Designing a nanobody against an Oscillatoria UspA domain-containing protein

The target is a UspA domain-containing protein from Oscillatoria, or possibly one domain of it.

Target sequence: MAEILLVLTNPYGYEKALHLAFEEAKQADSLFRVTFIIDPEALDDLMRDLGENGWLGIGSRRSLQISMMEGYRALATDILEEVTRRAVSLGIAVKTEVNEEGIRSYLSGLGTPGPEKIFVSGSHALGPLIQTLDCPLEWLPED

The site considered here is largely helical, including target residues L46, L50, L64, S67, M68, G71, Y72 and L75. Loops add N10, P11, Y12, W55 and L56, and a strand supplies F36.

The binder is a nanobody, whose framework carries the variable loops CDR1, CDR2 and CDR3.

Starting sequence: EVQLVESGGGVVQPGGSLRLSCVASRINFDLLIAAWYRQTPGNQRDWLATILSDGTTYYADSVKGRFTVSRDNAKNTVYLQMNSLRPEDTALYYCRDLYSNYWGQGTLVTVSS

Computed backbone of the complex, before any changes:
Amino acid sequence: MAEILLVLTNPYGYEKALHLAFEEAKQADSLFRVTFIIDPEALDDLMRDLGENGWLGIGSRRSLQISMMEGYRALATDILEEVTRRAVSLGIAVKTEVNEEGIRSYLSGLGTPGPEKIFVSGSHALGPLIQTLDCPLEWLPED
Amino acid sequence: EVQLVESGGGVVQPGGSLRLSCVASRINFDLLIAAWYRQTPGNQRDWLATILSDGTTYYADSVKGRFTVSRDNAKNTVYLQMNSLRPEDTALYYCRDLYSNYWGQGTLVTVSS
């Protein structure tokens, strides 16, 4: 069975991408996989940016990172539960996953043959990173 | 989509005080980690303060002791209390959600005699 993969990274901006991916999966009668990625490099970059602007000490940086990771996990869980409910209501077979290794590592680890179609959704700020990926995907930015 | 609305800016004399508000909607406020930034024309946005979901706070050295960030979960609001204001505090002040990287529209603070 062909597989459609949707990668989400923005917990507050994904509805357009989710809608499009559901329609694609429904039309193709495909297995649908939705992975929420919590990217440790993106989080490290944010912590570095806050530190470079003049103040965030090592202990404060660690505390913030821990709190953000916990929040991302909670948000991802809620989102993926809603995705599952919507898939069931549409008769679509779906698998969901939270991934904490990052988008480049995750996509590199996909087998061959990989998914028939890959959608990636995230903040517009992620665009430069997405353009560096050597993987055929459809980029759906949403803030 | 996330919505953050800043308010409370205005004109104040040096040494004065202002309290800025950031009302958040369409977001899980209990998990919100919010930060305040400011920007002057032609410059990068400067981080000022961050408040975690549990109320823990962090401050930039430039405002430590003068500014206080707080939150009221019942009102879905984050505050920035600014005391002992100086002319160099004149800027457009922004509230930011660190998860979605959404920025509010900003509220202007002018410190001038």

Residues are numbered sequentially along each chain, not by an antibody scheme. All structures and binding outcomes here come from computation, and none has been measured. Each trial makes a mutation in the best binder so far, called the reference, and is compared with it. The first reference is the starting design, which cannot be placed reliably on the target.

1. What does Y58->S in the binder's CDR2 do? Prediction: The mutant is expected to bind more weakly. Serine keeps a hydroxyl but gives up tyrosine's broad aromatic surface. Neither design has a dependable pose, so the comparison is uncertain and no lost contact can be named. Y58 stays.

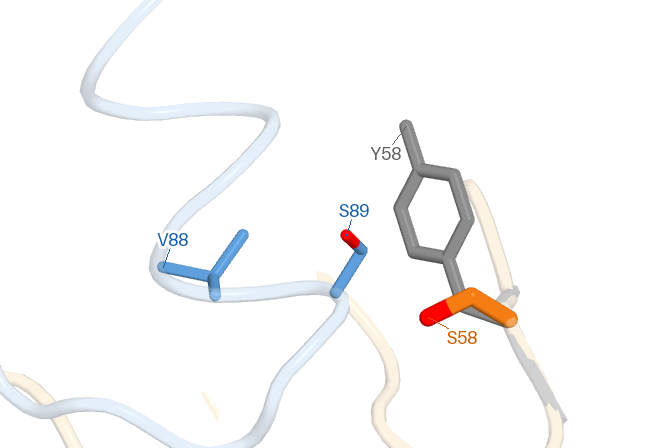
Y58->S near target V88 and S89, with the old binder laid onto the new pose; close-ups show the old side chain in gray, the new in orange and target residues in blue. These views use one predicted model apiece and draw its polar contacts as dashes; the discussion ignores those that don't recur across predictions.

2. How does S100->R in CDR3 fare? Prediction: It is predicted to be deleterious. A small polar side chain becomes long and positively charged, which can be costly if it is buried without a partner. With both poses uncertain, that is only a possibility. The reference keeps S100.

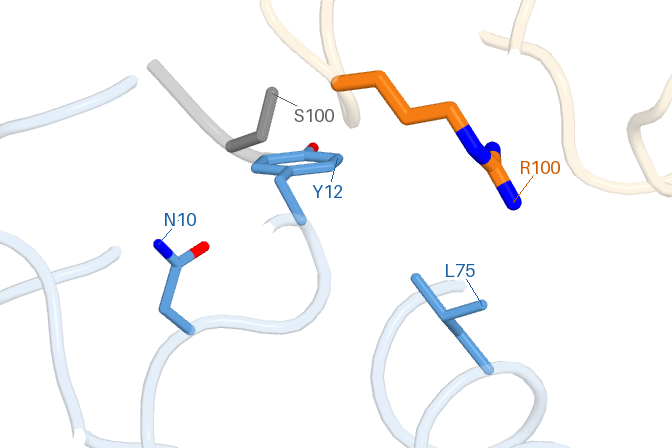
S100->R with target N10, Y12 and L75.

3. What follows from R26->I in CDR1? Prediction: Modelled binding is weaker. The mutation trades a flexible, charged side chain for a branched hydrophobic one, but the binder still finds no convincing position, so contacts offer no explanation. R26 is retained.

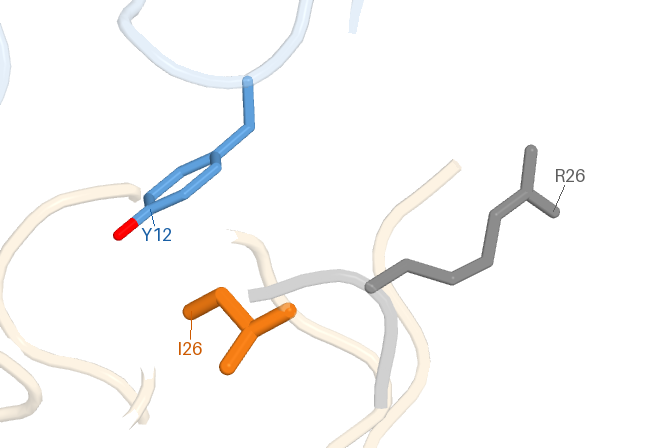
R26->I beside target Y12.

4. What is the effect of L98->D in CDR3? Prediction: This variant is predicted to bind more weakly. Aspartate puts a negative charge where leucine offers a nonpolar surface, plausibly a poor match for a site rich in hydrophobic residues, though no trustworthy pose supports the idea. L98 stays.

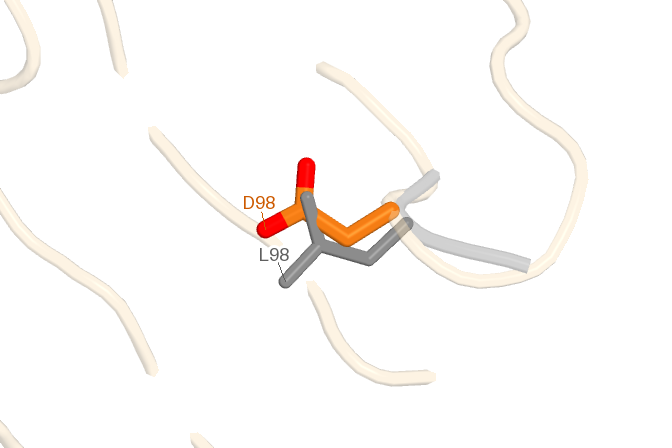
L98->D, with the old binder laid onto the new pose and no target residue near enough to draw.

5. Does N28->G in CDR1 help or hurt? Prediction: The computed effect is deleterious. Glycine removes the amide side chain and may loosen the loop, but the binder's placement is too doubtful to assign a cause. N28 is kept.

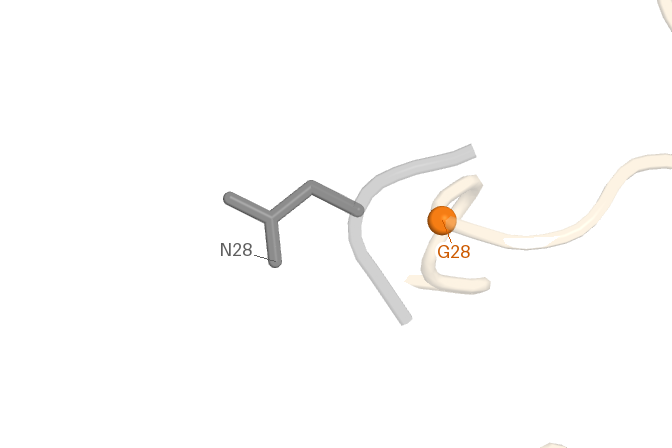
N28->G, with the old binder overlaid on the new pose and no target residue within drawing range.

6. What happens with I33->N in CDR1? Prediction: Weaker binding is expected. Asparagine is polar and less suited to burial than isoleucine, which may matter, although neither version yields interpretable contacts. The reference is unchanged.

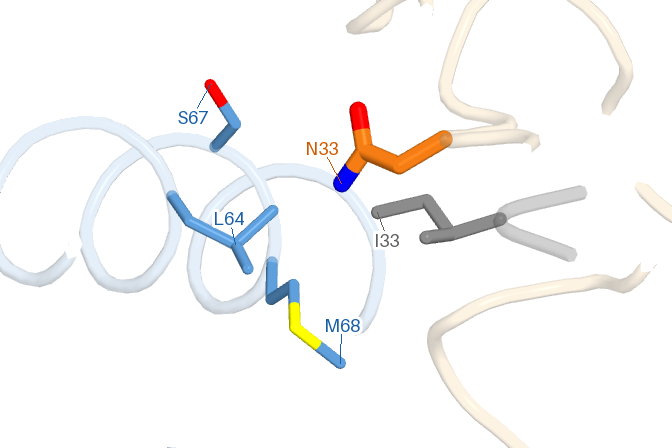
I33->N with target L64, S67 and M68.

7. How does the binder respond to L98->R in CDR3? Prediction: It is predicted to bind more weakly. Both charges now fare worse than leucine here, which suggests a preference for a nonpolar side chain. The poses remain unreliable, and the mutation is dropped.

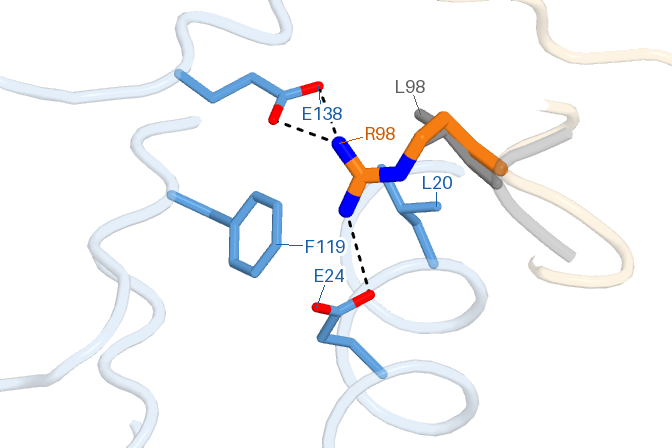
L98->R with target L20, E24, F119 and E138, the old binder laid onto the new pose.

8. What about L98->F at the same position? Prediction: It is predicted to be deleterious. Phenylalanine is nonpolar but larger and flatter than leucine, so size or shape may count as well. There is still no settled pose against which to check this, and the starting design remains the reference.

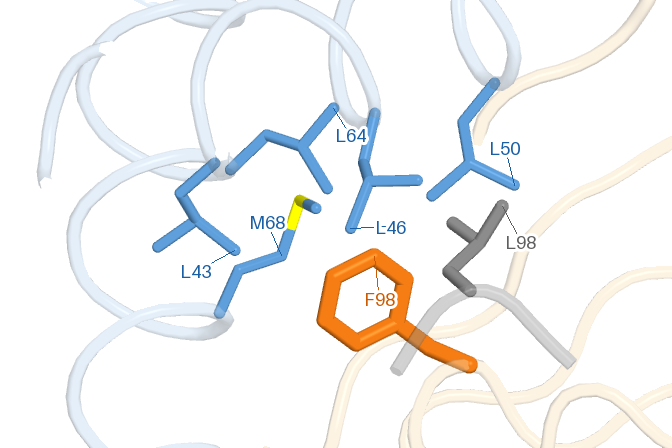
L98->F among target L43, L46, L50, L64 and M68.

9. What does R96->A at the base of CDR3 do? Prediction: The mutant is predicted to bind more tightly. The binder now adopts a credible pose, yet A96 makes no consistent contact with the target. The benefit is therefore probably indirect: removing a long, charged side chain may let CDR3 settle against the hydrophobic site. A96 enters the reference.

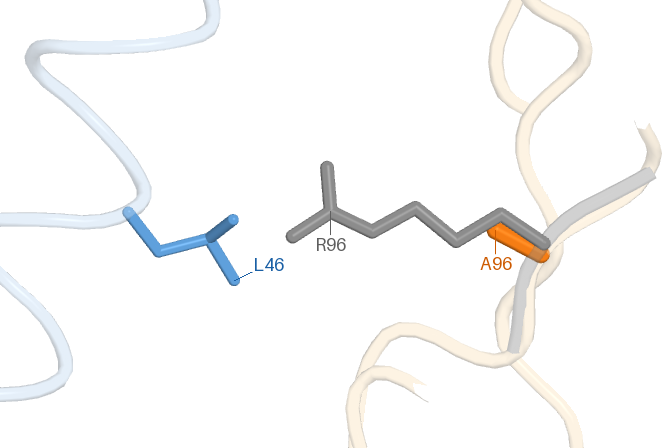
R96->A with target L46.

10. How does Y99->L in CDR3 fare? Prediction: The modelled effect is beneficial. Binder Y99 rests against target M68, G71, Y72 and L75, with a backbone hydrogen bond to Y72. Leucine lets go of L75 but preserves the rest, and neighbouring binder S100 gains a backbone hydrogen bond to target N10. The smaller hydrophobic side chain may fit this helix while allowing the loop to sit better. L99 is carried forward.

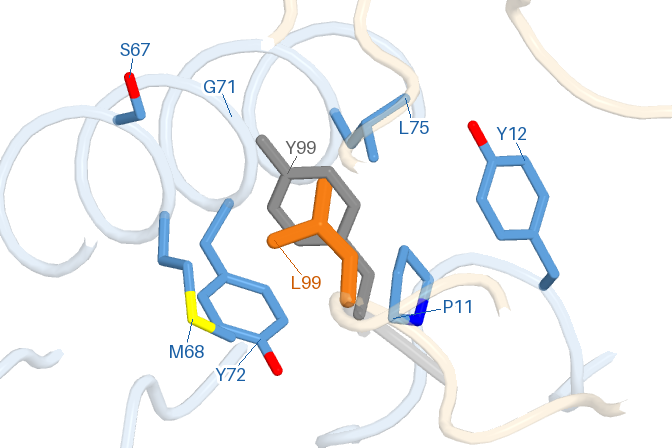
Y99->L with target residues including M68, G71, Y72 and L75.

11. What comes of I27->Y in CDR1? Prediction: Binding is expected to weaken. Binder I27 lies against target Y12, whereas the tyrosine finds no lasting partner. The backbone hydrogen bonds from binder N28 to target Y12 and from binder S100 to target N10 disappear, as does the contact of binder W47 with target L50. Such scattered losses suggest that the bulkier ring shifts the whole binder. I27 stays.

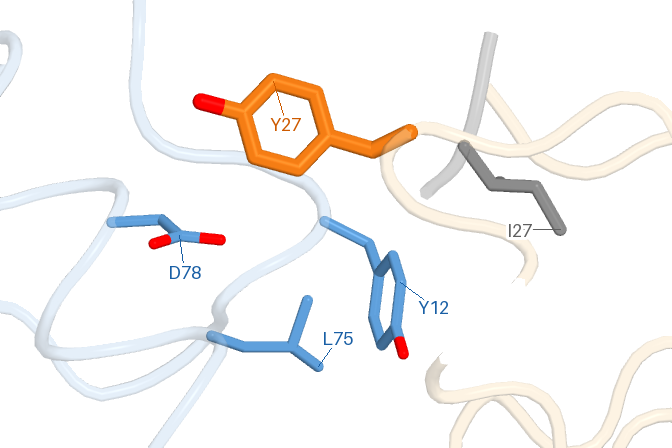
I27->Y with target Y12, L75 and D78.

12. What is the effect of L99->R in CDR3? Prediction: The variant is predicted to bind far more weakly. Binder L99 nestles against target M68, G71 and Y72, but with arginine the binder can no longer be placed with confidence. This patch accommodates tyrosine and leucine, so it probably resists burying a charge. The reference keeps L99.

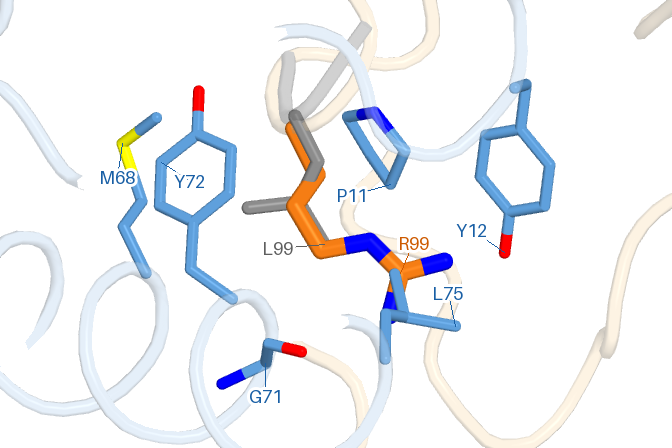
L99->R laid onto the earlier design's pose, with target residues including M68, G71, Y72 and L75.

13. Does I33->G in CDR1 help or hurt? Prediction: It is computed to be strongly deleterious. Binder I33 contacts target S67 and M68, and without its side chain the pose becomes unreliable. Together with the asparagine result, this suggests a need for hydrophobic bulk here, although added loop flexibility could contribute. I33 is retained.

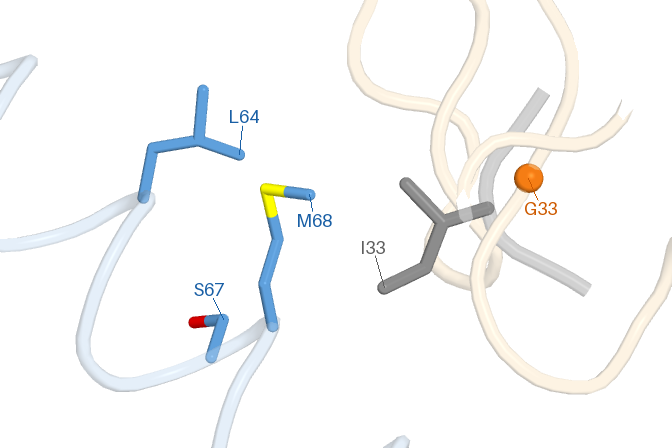
I33->G with target L64, S67 and M68.

14. What happens with L98->W in CDR3? Prediction: Much weaker binding is predicted. Binder L98 only grazes target L64, M68 and Y72, yet tryptophan leaves the complex without a well-defined arrangement. Light contact need not mean spare room. As aspartate, arginine and phenylalanine also fall short, the position seems to favor a nonpolar side chain of moderate size. L98 stays.

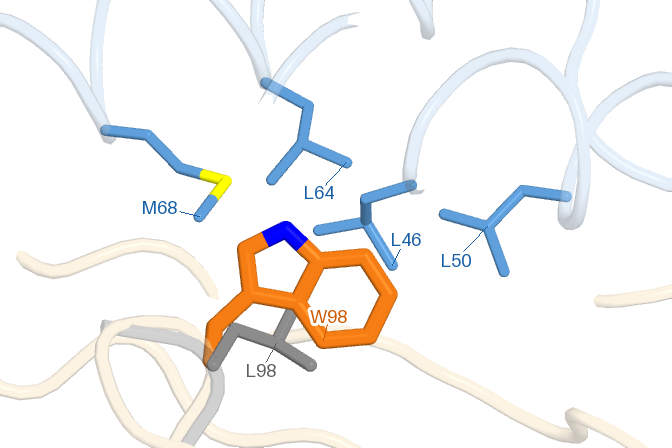
L98->W laid onto the earlier design's pose, with target L46, L50, L64 and M68.

15. How does the binder respond to S100->F in CDR3? Prediction: It is predicted to bind far more tightly. Serine touches target Y12 and has a backbone hydrogen bond to N10. Phenylalanine exchanges these for packing against target N10, P11, F36, Y72 and L75, apparently filling a largely nonpolar hollow where loop, strand and helix meet. Such a hollow could also disfavor arginine, though that was tried in the starting design. Elsewhere, binder N28 gains contact with target L75 and a hydrogen bond to D78, and binder D46 meets target W55. Binder I33 loses target S67, and binder Y102 loses target D143. F100 joins the reference.

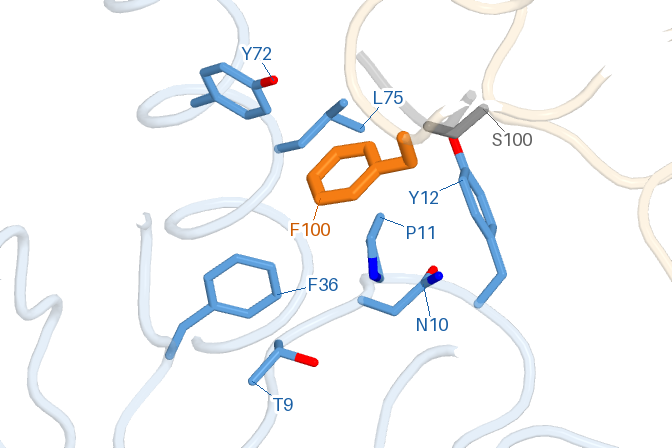
S100->F with target residues including N10, P11, F36, Y72 and L75.

16. What does L52->I in CDR2 do? Prediction: The mutation is predicted to be beneficial. Both side chains sit against target S67, so the contacts do not explain the difference. Isoleucine branches closer to the backbone and might steady the local conformation. I52 is kept.

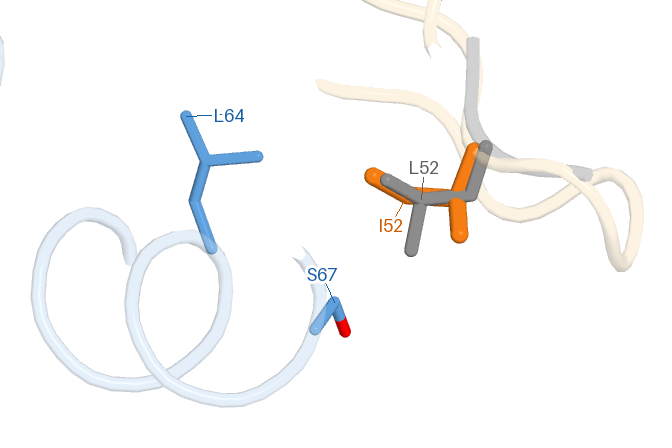
L52->I with target L64 and S67.

The best design overall combines L52->I, R96->A, Y99->L and S100->F. It is predicted to bind far more tightly than the starting design, and its interface is modelled with confidence.

Final sequence: EVQLVESGGGVVQPGGSLRLSCVASRINFDLLIAAWYRQTPGNQRDWLATIISDGTTYYADSVKGRFTVSRDNAKNTVYLQMNSLRPEDTALYYCADLLFNYWGQGTLVTVSS

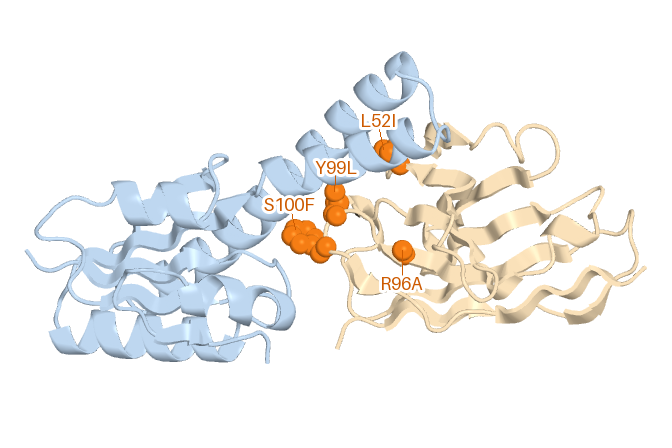
The whole final complex, with the target in pale blue, the binder in pale orange and side chains that differ from the start as orange spheres.

What does this target want from a binder? The predictions favor a hydrophobic CDR3 with well-matched side chain sizes. Binder L98 lies against target L46 and M68, binder L99 covers target M68, G71 and Y72, and an aromatic ring at binder position 100 reaches target P11, F36, Y72 and L75. Small alanine is preferred to arginine at position 96, seemingly for indirect reasons. In the other loops, the predictions favor isoleucine at binder positions 27, 33 and 52, facing target Y12, M68 and S67 respectively.

Further contacts complete the modelled interface. Binder N28 has a backbone hydrogen bond to target Y12, and binder Y58 spreads over target L56, S60, S63 and L64, hydrogen bonding to S63. Binder Y102 hydrogen bonds to target N10 and E142, while framework residues Q44, D46 and W47 gather around target W55, although no trial varies Y102 or the framework.

The predictions argue against charge or aromatic bulk at binder position 98, arginine at 99 or 100, tyrosine at 27, and glycine or asparagine at 33. They also disfavor isoleucine at 26, glycine at 28 and serine at 58. All the lessons drawn from the first eight trials are less certain, because none of those designs has a reliable pose.